Sequence edits to a minibinder against a bacterial iron-only hydrogenase system regulator

The target is an iron-only hydrogenase system regulator from Bacteria; the sequence shown may be one domain of it. The binder is a 90-residue minibinder. Both structures and outcomes here are computed by a prediction model, not measured, and may not reflect real binding.

Target sequence: MVMQNGSVIMAISQESRVETAVKVQDVLTKYGCYIRVRLGLHDAAVDHCSGSGLILLQLCGNMPLSDFERDLQMIPSVKIKYMKLDF
Starting binder sequence: GLEEKFEKLFRILLKALKIVSKKYSSSDELEKDAKIYLEELKDEISKLKGNTVFELDFENGNFRLRIRIEIDPNGNITSTIIKVSKIKHQ

In silico complex, binder last:
């Protein structure tokens, strides 16, 4: 039985966005049809490169969460946490 | 710290769910509610201080809302961009 992702809230923390932002965005783009809401907060770097960042996502129920989590965890200095809402 | 920023973003997300769950017949309706939503949240957004960029991006049925806000070190909002576009779905 494939896990249902009906109401998942995920936080993605980036300690250094200079190295990770493009890689994180590539993963988000790959799974874009499963992301209902994305909120982002990051430092406004003077040179357009920012340091730390925090992304909060609401994911659709059919998101392949194991694959998504694995792709994100392959990115160094990225931390993820999520909460599954079982309704 | 990061935990404090998470709590603020989480509260902002919960309020965004009102817009996410509502149906809109035009991009103008969504933009209007987005402006009202941002006014309701401006105190929370100003607390993000630290020369910060806040971004919100979500789809609501046939429309996509993108918001970008820049906040100076004192917590003043110095830039607000709201973009609503129509999305085709199968």

The site on the target combines a nonpolar patch with an exposed strand. Ile9, Ala11, Val37, Leu39, Leu41, Leu54 and Leu56 supply most of the patch, and the strand runs from Arg36 to His42, leading into Asp43 and Ala44. In the starting model, the binder's first helix lays Phe6, Leu9, Phe10, Ile12, Leu13 and Val20 against the patch. Its first strand pairs with the target strand through the backbones of Asn51, Val53, Glu55 and Asp57, while Thr52, Phe54, Leu56 and Phe58 add side-chain contacts. Each trial below edits the incumbent, the best design so far.

Trial 1. The edits are glutamate in place of Leu13 and alanine in place of Leu48. The pair is predicted to be strongly deleterious, and the incumbent stays. Leu13 sits mid-helix against the target's Ile9, Val37, Leu39 and Leu56, and Leu48 is a loop residue touching Leu41. With the edits, the model no longer places the binder reliably. A likely reason is that glutamate brings a negative charge to a nonpolar pocket.

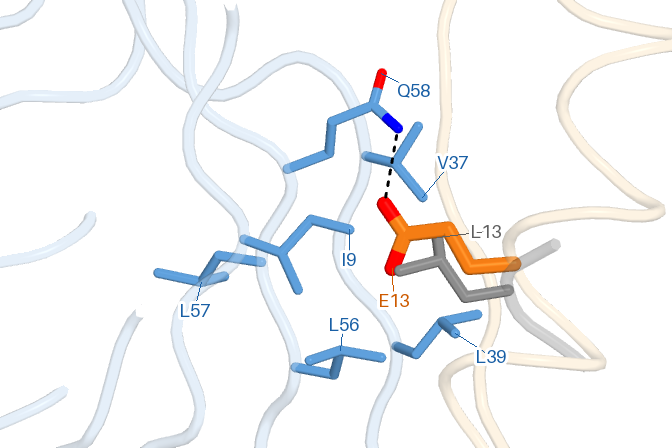
Glutamate in place of Leu13 (old side chain gray, new one orange), with target residues including Ile9, Val37, Leu39 and Leu56 in blue. Dashes in these pictures mark polar contacts in a single prediction; the discussion ignores those that don't recur across predictions.

Trial 2. Methionine in place of Leu17 is predicted to be neutral, so the incumbent stays. Leu17, on the first helix, has only a marginal contact with the target's Gln58. Methionine rests more fully on Gln58 and also reaches Phe87. The side chain is still nonpolar, and the added contact apparently changes little by itself.

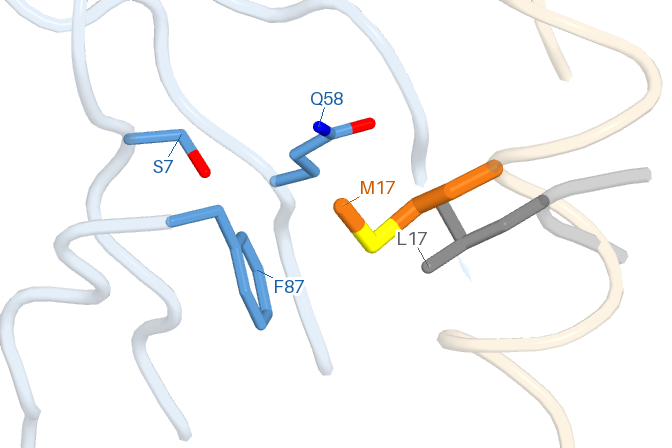
Methionine in place of Leu17, near the target's Gln58 and Phe87.

Trial 3. Glutamate replaces Phe10, methionine replaces Leu56 and alanine replaces Phe58. Together they come out level with the incumbent, which is kept. Glu10 loses the helix's contact with the target's Ile9, and the unedited Ile12 lets go of Leu39. On the strand, Met56 still touches Leu39 and Ala58 still touches Val37. These retained contacts may offset the losses, but the trial cannot separate the three edits.

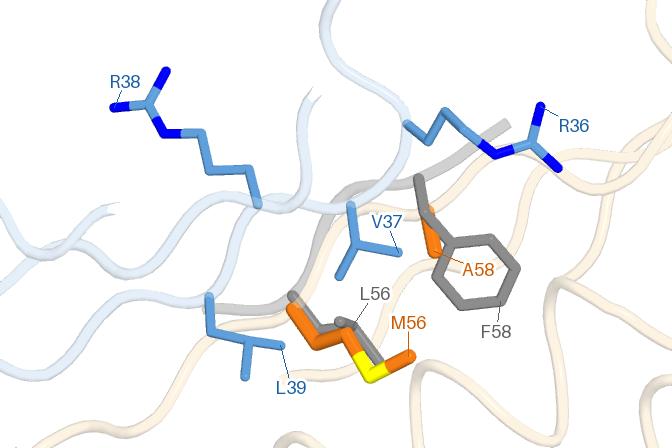
Methionine in place of Leu56 and alanine in place of Phe58, near the target's Val37 and Leu39.

Trial 4. Methionine in place of Leu17 returns, now with lysine in place of Glu59. Predicted affinity increases, and this design becomes the incumbent. Met17 again contacts the target's Gln58 and Phe87. Glu59, on the strand, only grazes Arg36; Lys59 pairs with Arg36 through its backbone, and its side chain hydrogen-bonds to the backbone of Gly32. Since methionine alone is neutral in trial 2, lysine, alone or in combination, is the likelier source of the gain. Removing a negative charge beside Arg36 should not help, so the new hydrogen bonds are the more plausible reason.

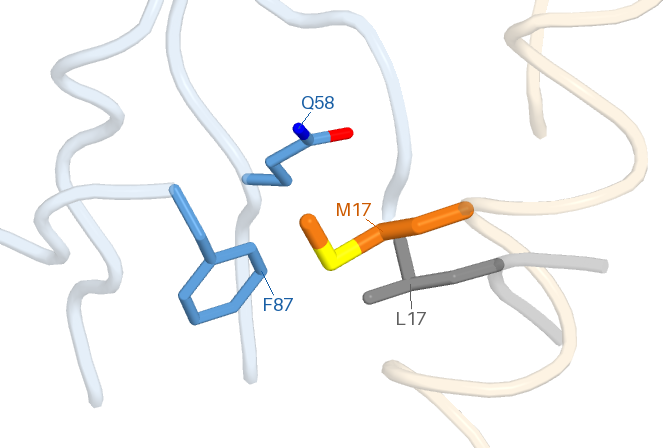
Methionine in place of Leu17, near the target's Gln58 and Phe87.

Trial 5. The edits are leucine for Phe10, aspartate for Asn51 and glutamate for Lys59. The trio underperforms in silico and is dropped. Leu10 trades the target's Ile9 for Leu56. Asp51, at the start of the strand, loses its backbone hydrogen bond and its packing with Ala44, and now lies near Asp43. Glu59 keeps the backbone pairing with Arg36 but not the side-chain bond to Gly32. Two negative charges close together at Asp51 and Asp43 may contribute, though no edit is isolated.

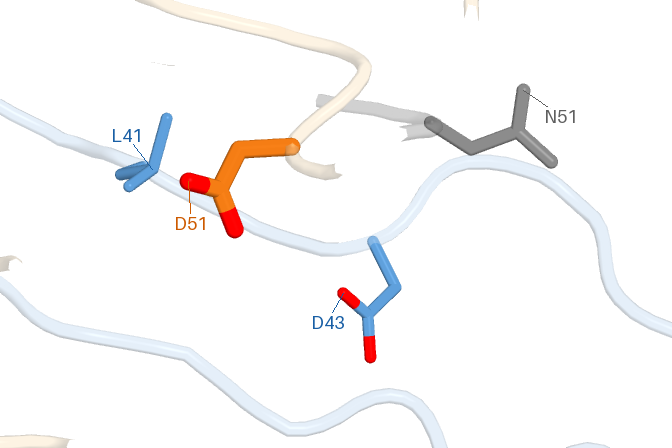
Aspartate in place of Asn51, near the target's Leu41 and Asp43, with the old binder laid onto the new pose.

Trial 6. Tyrosine in place of Ala16 and aspartate in place of Lys59 are predicted to be deleterious together, and the incumbent stands. Ala16 grazes the target's Val37 from the helix, whereas Tyr16 finds no lasting contact. Asp59 still pairs with Arg36 through its backbone but gives up the side-chain bond to Gly32. The shorter, negatively charged side chain cannot stand in for lysine there, which may explain part of the drop.

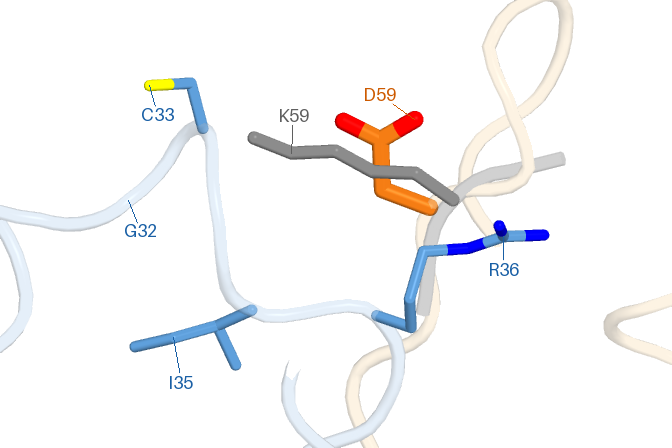
Aspartate in place of Lys59, near the target's Gly32 and Arg36.

Trial 7. Tryptophan takes the place of Phe6, methionine of Leu9 and valine of Lys59. This combination comes out behind in the prediction, so it is not carried forward. On the helix, Trp6 exchanges the target's Leu56 for Ala11 and Leu54, and Met9 touches more of the patch than Leu9 did, adding Leu39, Gly40 and Leu56. Val59 retains only backbone pairing with Arg36. Its nonpolar side chain cannot form lysine's hydrogen bond to Gly32, a possible reason the extra packing does not pay.

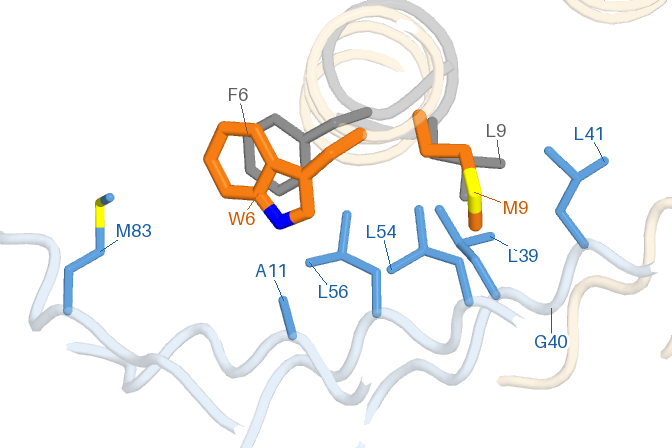
Tryptophan in place of Phe6 and methionine in place of Leu9, among target residues including Ala11, Leu41 and Leu54.

Trial 8. With histidine in place of Leu13, methionine in place of Leu48 and tyrosine in place of Phe58, predicted affinity decreases and the incumbent remains. His13 keeps all of leucine's contacts with the target's nonpolar pocket and gains a hydrogen bond to Gln58. Met48 still touches Leu41, and Tyr58 still touches Val37. Some neighboring contacts vanish, including Ile12 with Leu39, but the contacts do not clearly explain the result.

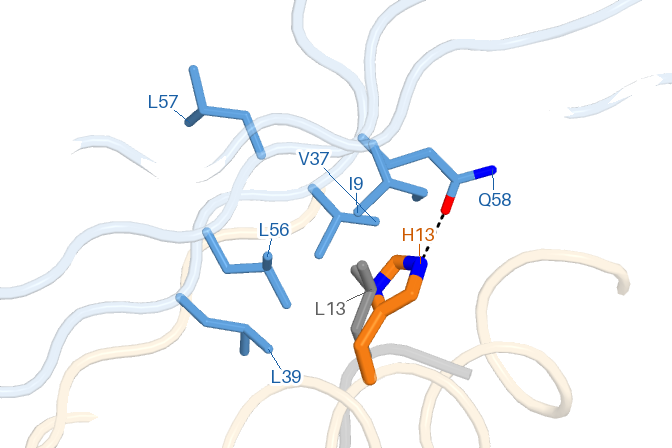
Histidine in place of Leu13, near target residues including Val37, Leu39 and Gln58.

Trial 9. Valine in place of Leu13, alanine in place of Leu14 and leucine in place of Asp57 make up this trial. It is predicted to be deleterious, and the incumbent is unchanged. Before the edits, Leu13 fills the target's pocket, Leu14 grazes Phe87, and Asp57 pairs with Arg38 through its backbone. Afterward the model settles on no dependable placement. Both helix edits shorten nonpolar side chains, which may weaken the packing.

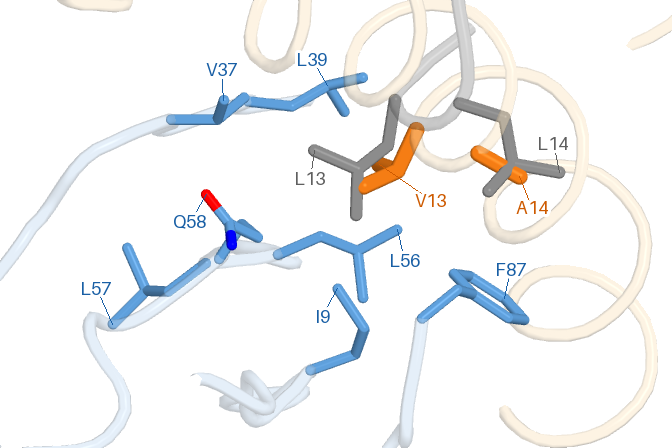
Valine in place of Leu13 and alanine in place of Leu14, near target residues including Ile9, Leu56 and Phe87.

Trial 10. Valine replaces Leu2, tyrosine replaces Leu13 and glycine replaces Asp57. The outcome is predicted to be neutral, so the incumbent holds. Val2 still only brushes the target's Leu54, and Gly57 keeps the backbone bond with Arg38. Tyr13 preserves leucine's packing and adds a hydrogen bond to Gln58, while Met17 loses Gln58 and Phe87. Tyrosine's largely nonpolar ring may suit the pocket despite its hydroxyl.

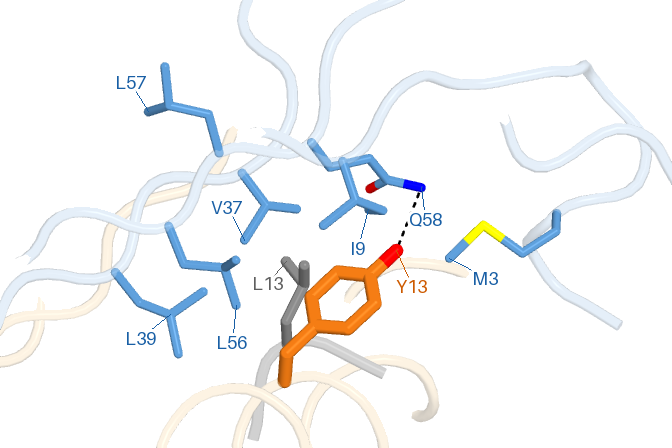
Tyrosine in place of Leu13, near target residues including Ile9, Leu39 and Gln58.

Trial 11. Three strand edits come together: aspartate for Asn51, glutamate for Val53 and glutamate for Lys59. They underperform the incumbent in silico and are set aside. In the incumbent, Asn51 and Val53 pair with the target's Ala44 and His42, and Lys59 binds at Gly32 and Arg36. The edited strand has no reliable placement. Adding this much negative charge near the target's Asp43 may be unfavorable.

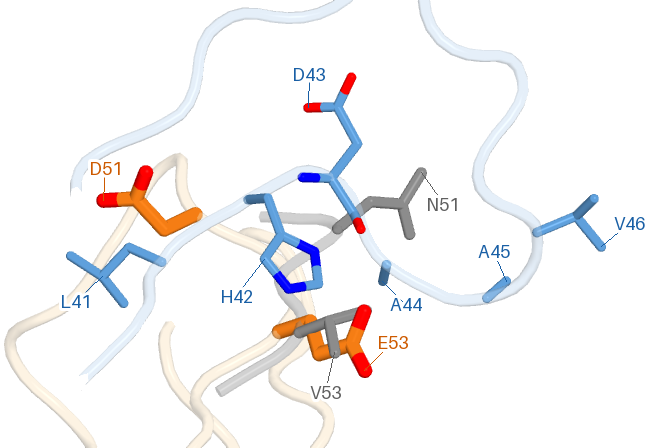
Aspartate in place of Asn51 and glutamate in place of Val53, near the target's His42, Asp43 and Ala44.

Trial 12. Isoleucine in place of Leu9 and tyrosine in place of Phe54 are predicted to be deleterious as a pair; the incumbent stays. Leu9 packs against the target's Leu41 and Leu54 from the helix, and Phe54 covers Leu39 and Leu41 from the strand. Neither contact survives with any confidence. Tyrosine's hydroxyl may be poorly suited to such a nonpolar surface, though the isoleucine edit could matter as well.

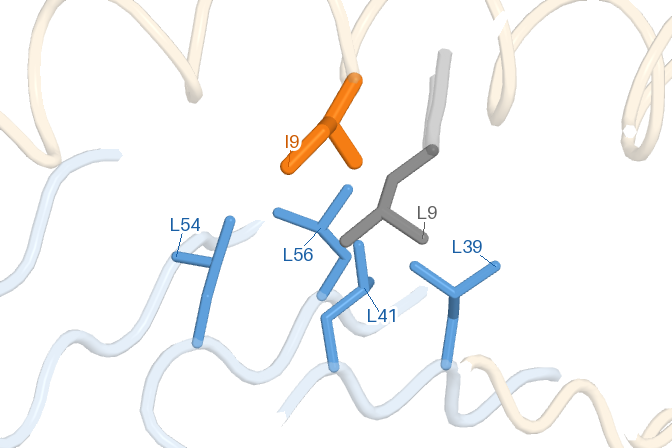
Isoleucine in place of Leu9, near the target's Leu39, Leu41, Leu54 and Leu56.

Trial 13. Isoleucine in place of Leu9 is tried again, this time with alanine in place of Lys59. It comes out behind in the prediction and is discarded. Ile9 holds the target's Leu41 and Leu54 and adds Leu39 and Leu56, so lost packing at this position is not the explanation. Ala59 merely grazes Arg36, and both of lysine's hydrogen bonds are gone. That loss is a plausible cause, since alanine's side chain cannot hydrogen-bond.

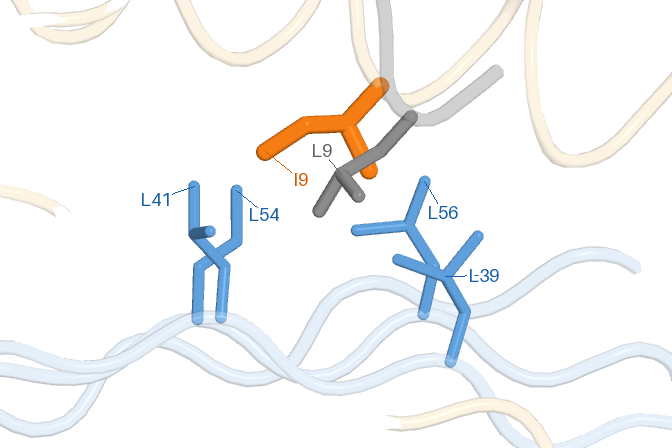
Isoleucine in place of Leu9, near the target's Leu39, Leu41, Leu54 and Leu56.

Trial 14. Glutamine in place of Val20, leucine in place of Ile45 and valine in place of Thr52 are predicted to be beneficial together, giving a new incumbent. Gln20 stays against the target's Arg36 and Val37, and residue 45 has no steady contact before or after. Val52 keeps Leu41 and adds His42, perhaps because it is more nonpolar than threonine. Lys59 loses its backbone bond with Arg36, yet the design still improves. Credit cannot be divided among the edits.

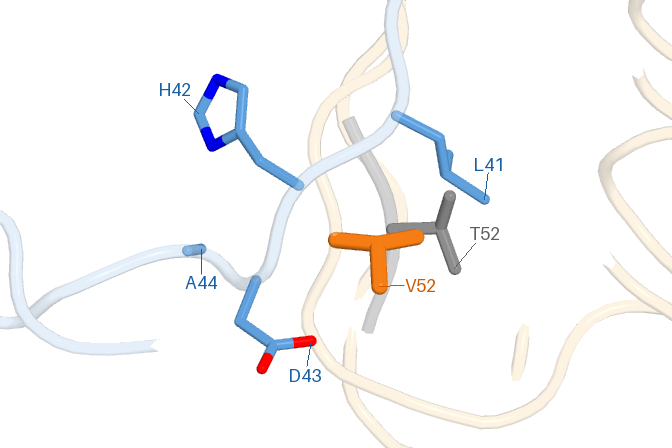
Valine in place of Thr52, near the target's Leu41, His42 and Ala44.

Trial 15. Histidine in place of Val53 outperforms the incumbent in silico and replaces it. As the only edit, it accounts for the change. The binder also shifts: residue 53 pairs with the target's Gly40 instead of His42, Asn51 pairs with His42 instead of Ala44, and His53 rests on Arg38. Gln20 gains a hydrogen bond to Gln58 but leaves Arg36 and Val37. Histidine's polar, aromatic ring may suit this mixed surface better than valine, though the shift makes the cause hard to pin down.

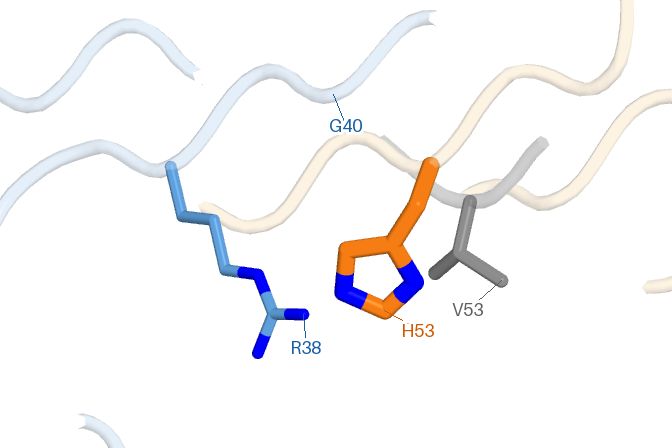
Histidine in place of Val53, near the target's Arg38 and Gly40, with the old binder laid onto the new pose.

Trial 16. Methionine in place of Leu2 and histidine in place of Lys8 lower the predicted affinity, and the incumbent is retained. Met2, near the start of the helix, packs more fully against the target's Leu54, while residue 8 has no steady contact either way. The pose moves again: Leu13 regains Leu39, but Leu9 loses it and Ala16 leaves Val37. The contacts show a rearrangement without a clear reason for the decline.

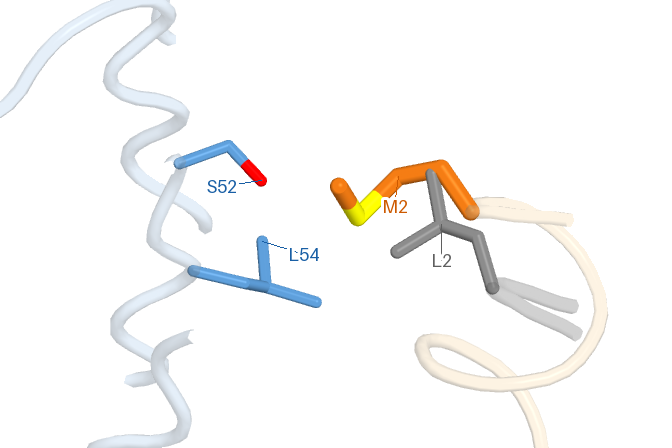
Methionine in place of Leu2, near the target's Ser52 and Leu54.

Trial 17. Leucine in place of Phe10, glutamate in place of Gly50 and serine in place of His53 are predicted to be deleterious in combination, so none is adopted. Leu10 only skims the target's Ile9 and Leu56. Ser53 keeps the backbone bond with Gly40 and hydrogen-bonds to His42, but leaves Arg38. Elsewhere, the salt bridge between the binder's Lys5 and the target's Asp43 disappears. Leucine and serine are smaller than the aromatic residues they replace, which may cost packing.

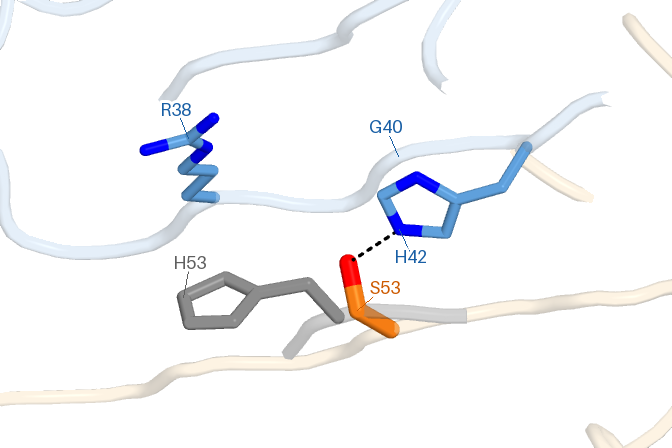
Serine in place of His53, near the target's Arg38, Gly40 and His42.

Trial 18. Proline in place of Asn51 is predicted to be deleterious, and the incumbent stays. This is a single edit, so the decline belongs to it. Asn51 pairs with the target's His42 through its backbone; Pro51 pairs with Ala44 instead, and the pose shifts. His53 loses Arg38, and Gln20 loses its hydrogen bond to Gln58. Proline has no backbone N-H to offer a neighboring strand, a probable handicap here.

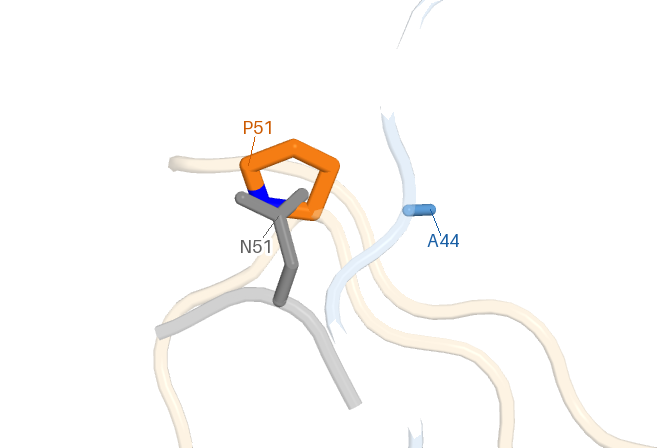
Proline in place of Asn51, near the target's Ala44, with the old binder laid onto the new pose.

The best design overall is the one from trial 15, which is predicted to be far better than the start. It carries Met17, Gln20, Leu45, Val52, His53 and Lys59.

Final binder sequence: GLEEKFEKLFRILLKAMKIQSKKYSSSDELEKDAKIYLEELKDELSKLKGNVHFELDFKNGNFRLRIRIEIDPNGNITSTIIKVSKIKHQ

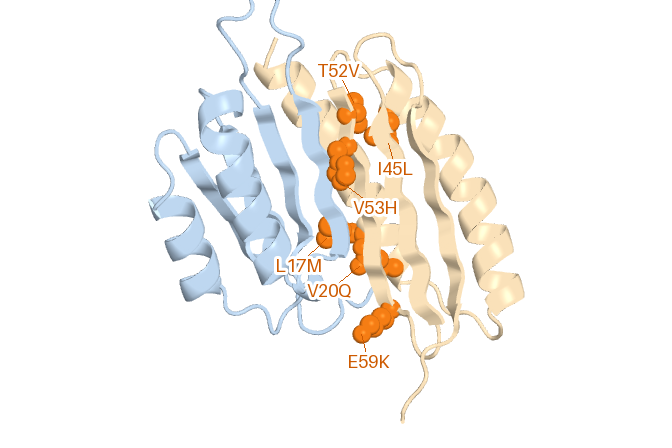
The whole final complex, with the target pale blue, the binder pale orange and the side chains that differ from the start shown as orange spheres.

For this target, the predictions favor a binder that covers the nonpolar patch with a helix and pairs a strand with the target's exposed strand. On the helix, positions 6, 9 and 13 carry much of the packing in the final model, and nonpolar side chains suit them. Leucine is the safest choice at 13: glutamate appears in the worst trial, histidine and valine in losing combinations, and tyrosine in a neutral one. Leu9 also looks worth keeping, although its replacements were never tested alone. Position 10 is less certain, since glutamate there belongs to a neutral set and leucine to two losing ones.

On the strand, the backbones of residues 51, 53, 55 and 57 do the pairing. Asparagine is favored at 51, where proline is predicted to hurt by itself and aspartate appears only in losing sets. Histidine is favored over valine at 53; glutamate and serine fare worse there in combination. Valine at 52 and glutamine at 20 belong to a winning set, but their separate effects are unknown. Lysine at 59 enters with a gain, and every set replacing it loses, yet it shows no clear contact in the final model, so its role there remains open.

The predictions advise against a negative charge in the pocket around Ile9, Val37 and Leu56, and against proline where the strand begins to pair. They also suggest caution with added negative charge near Asp43. Finally, more contacts do not guarantee a better prediction, as trials 7 and 8 show.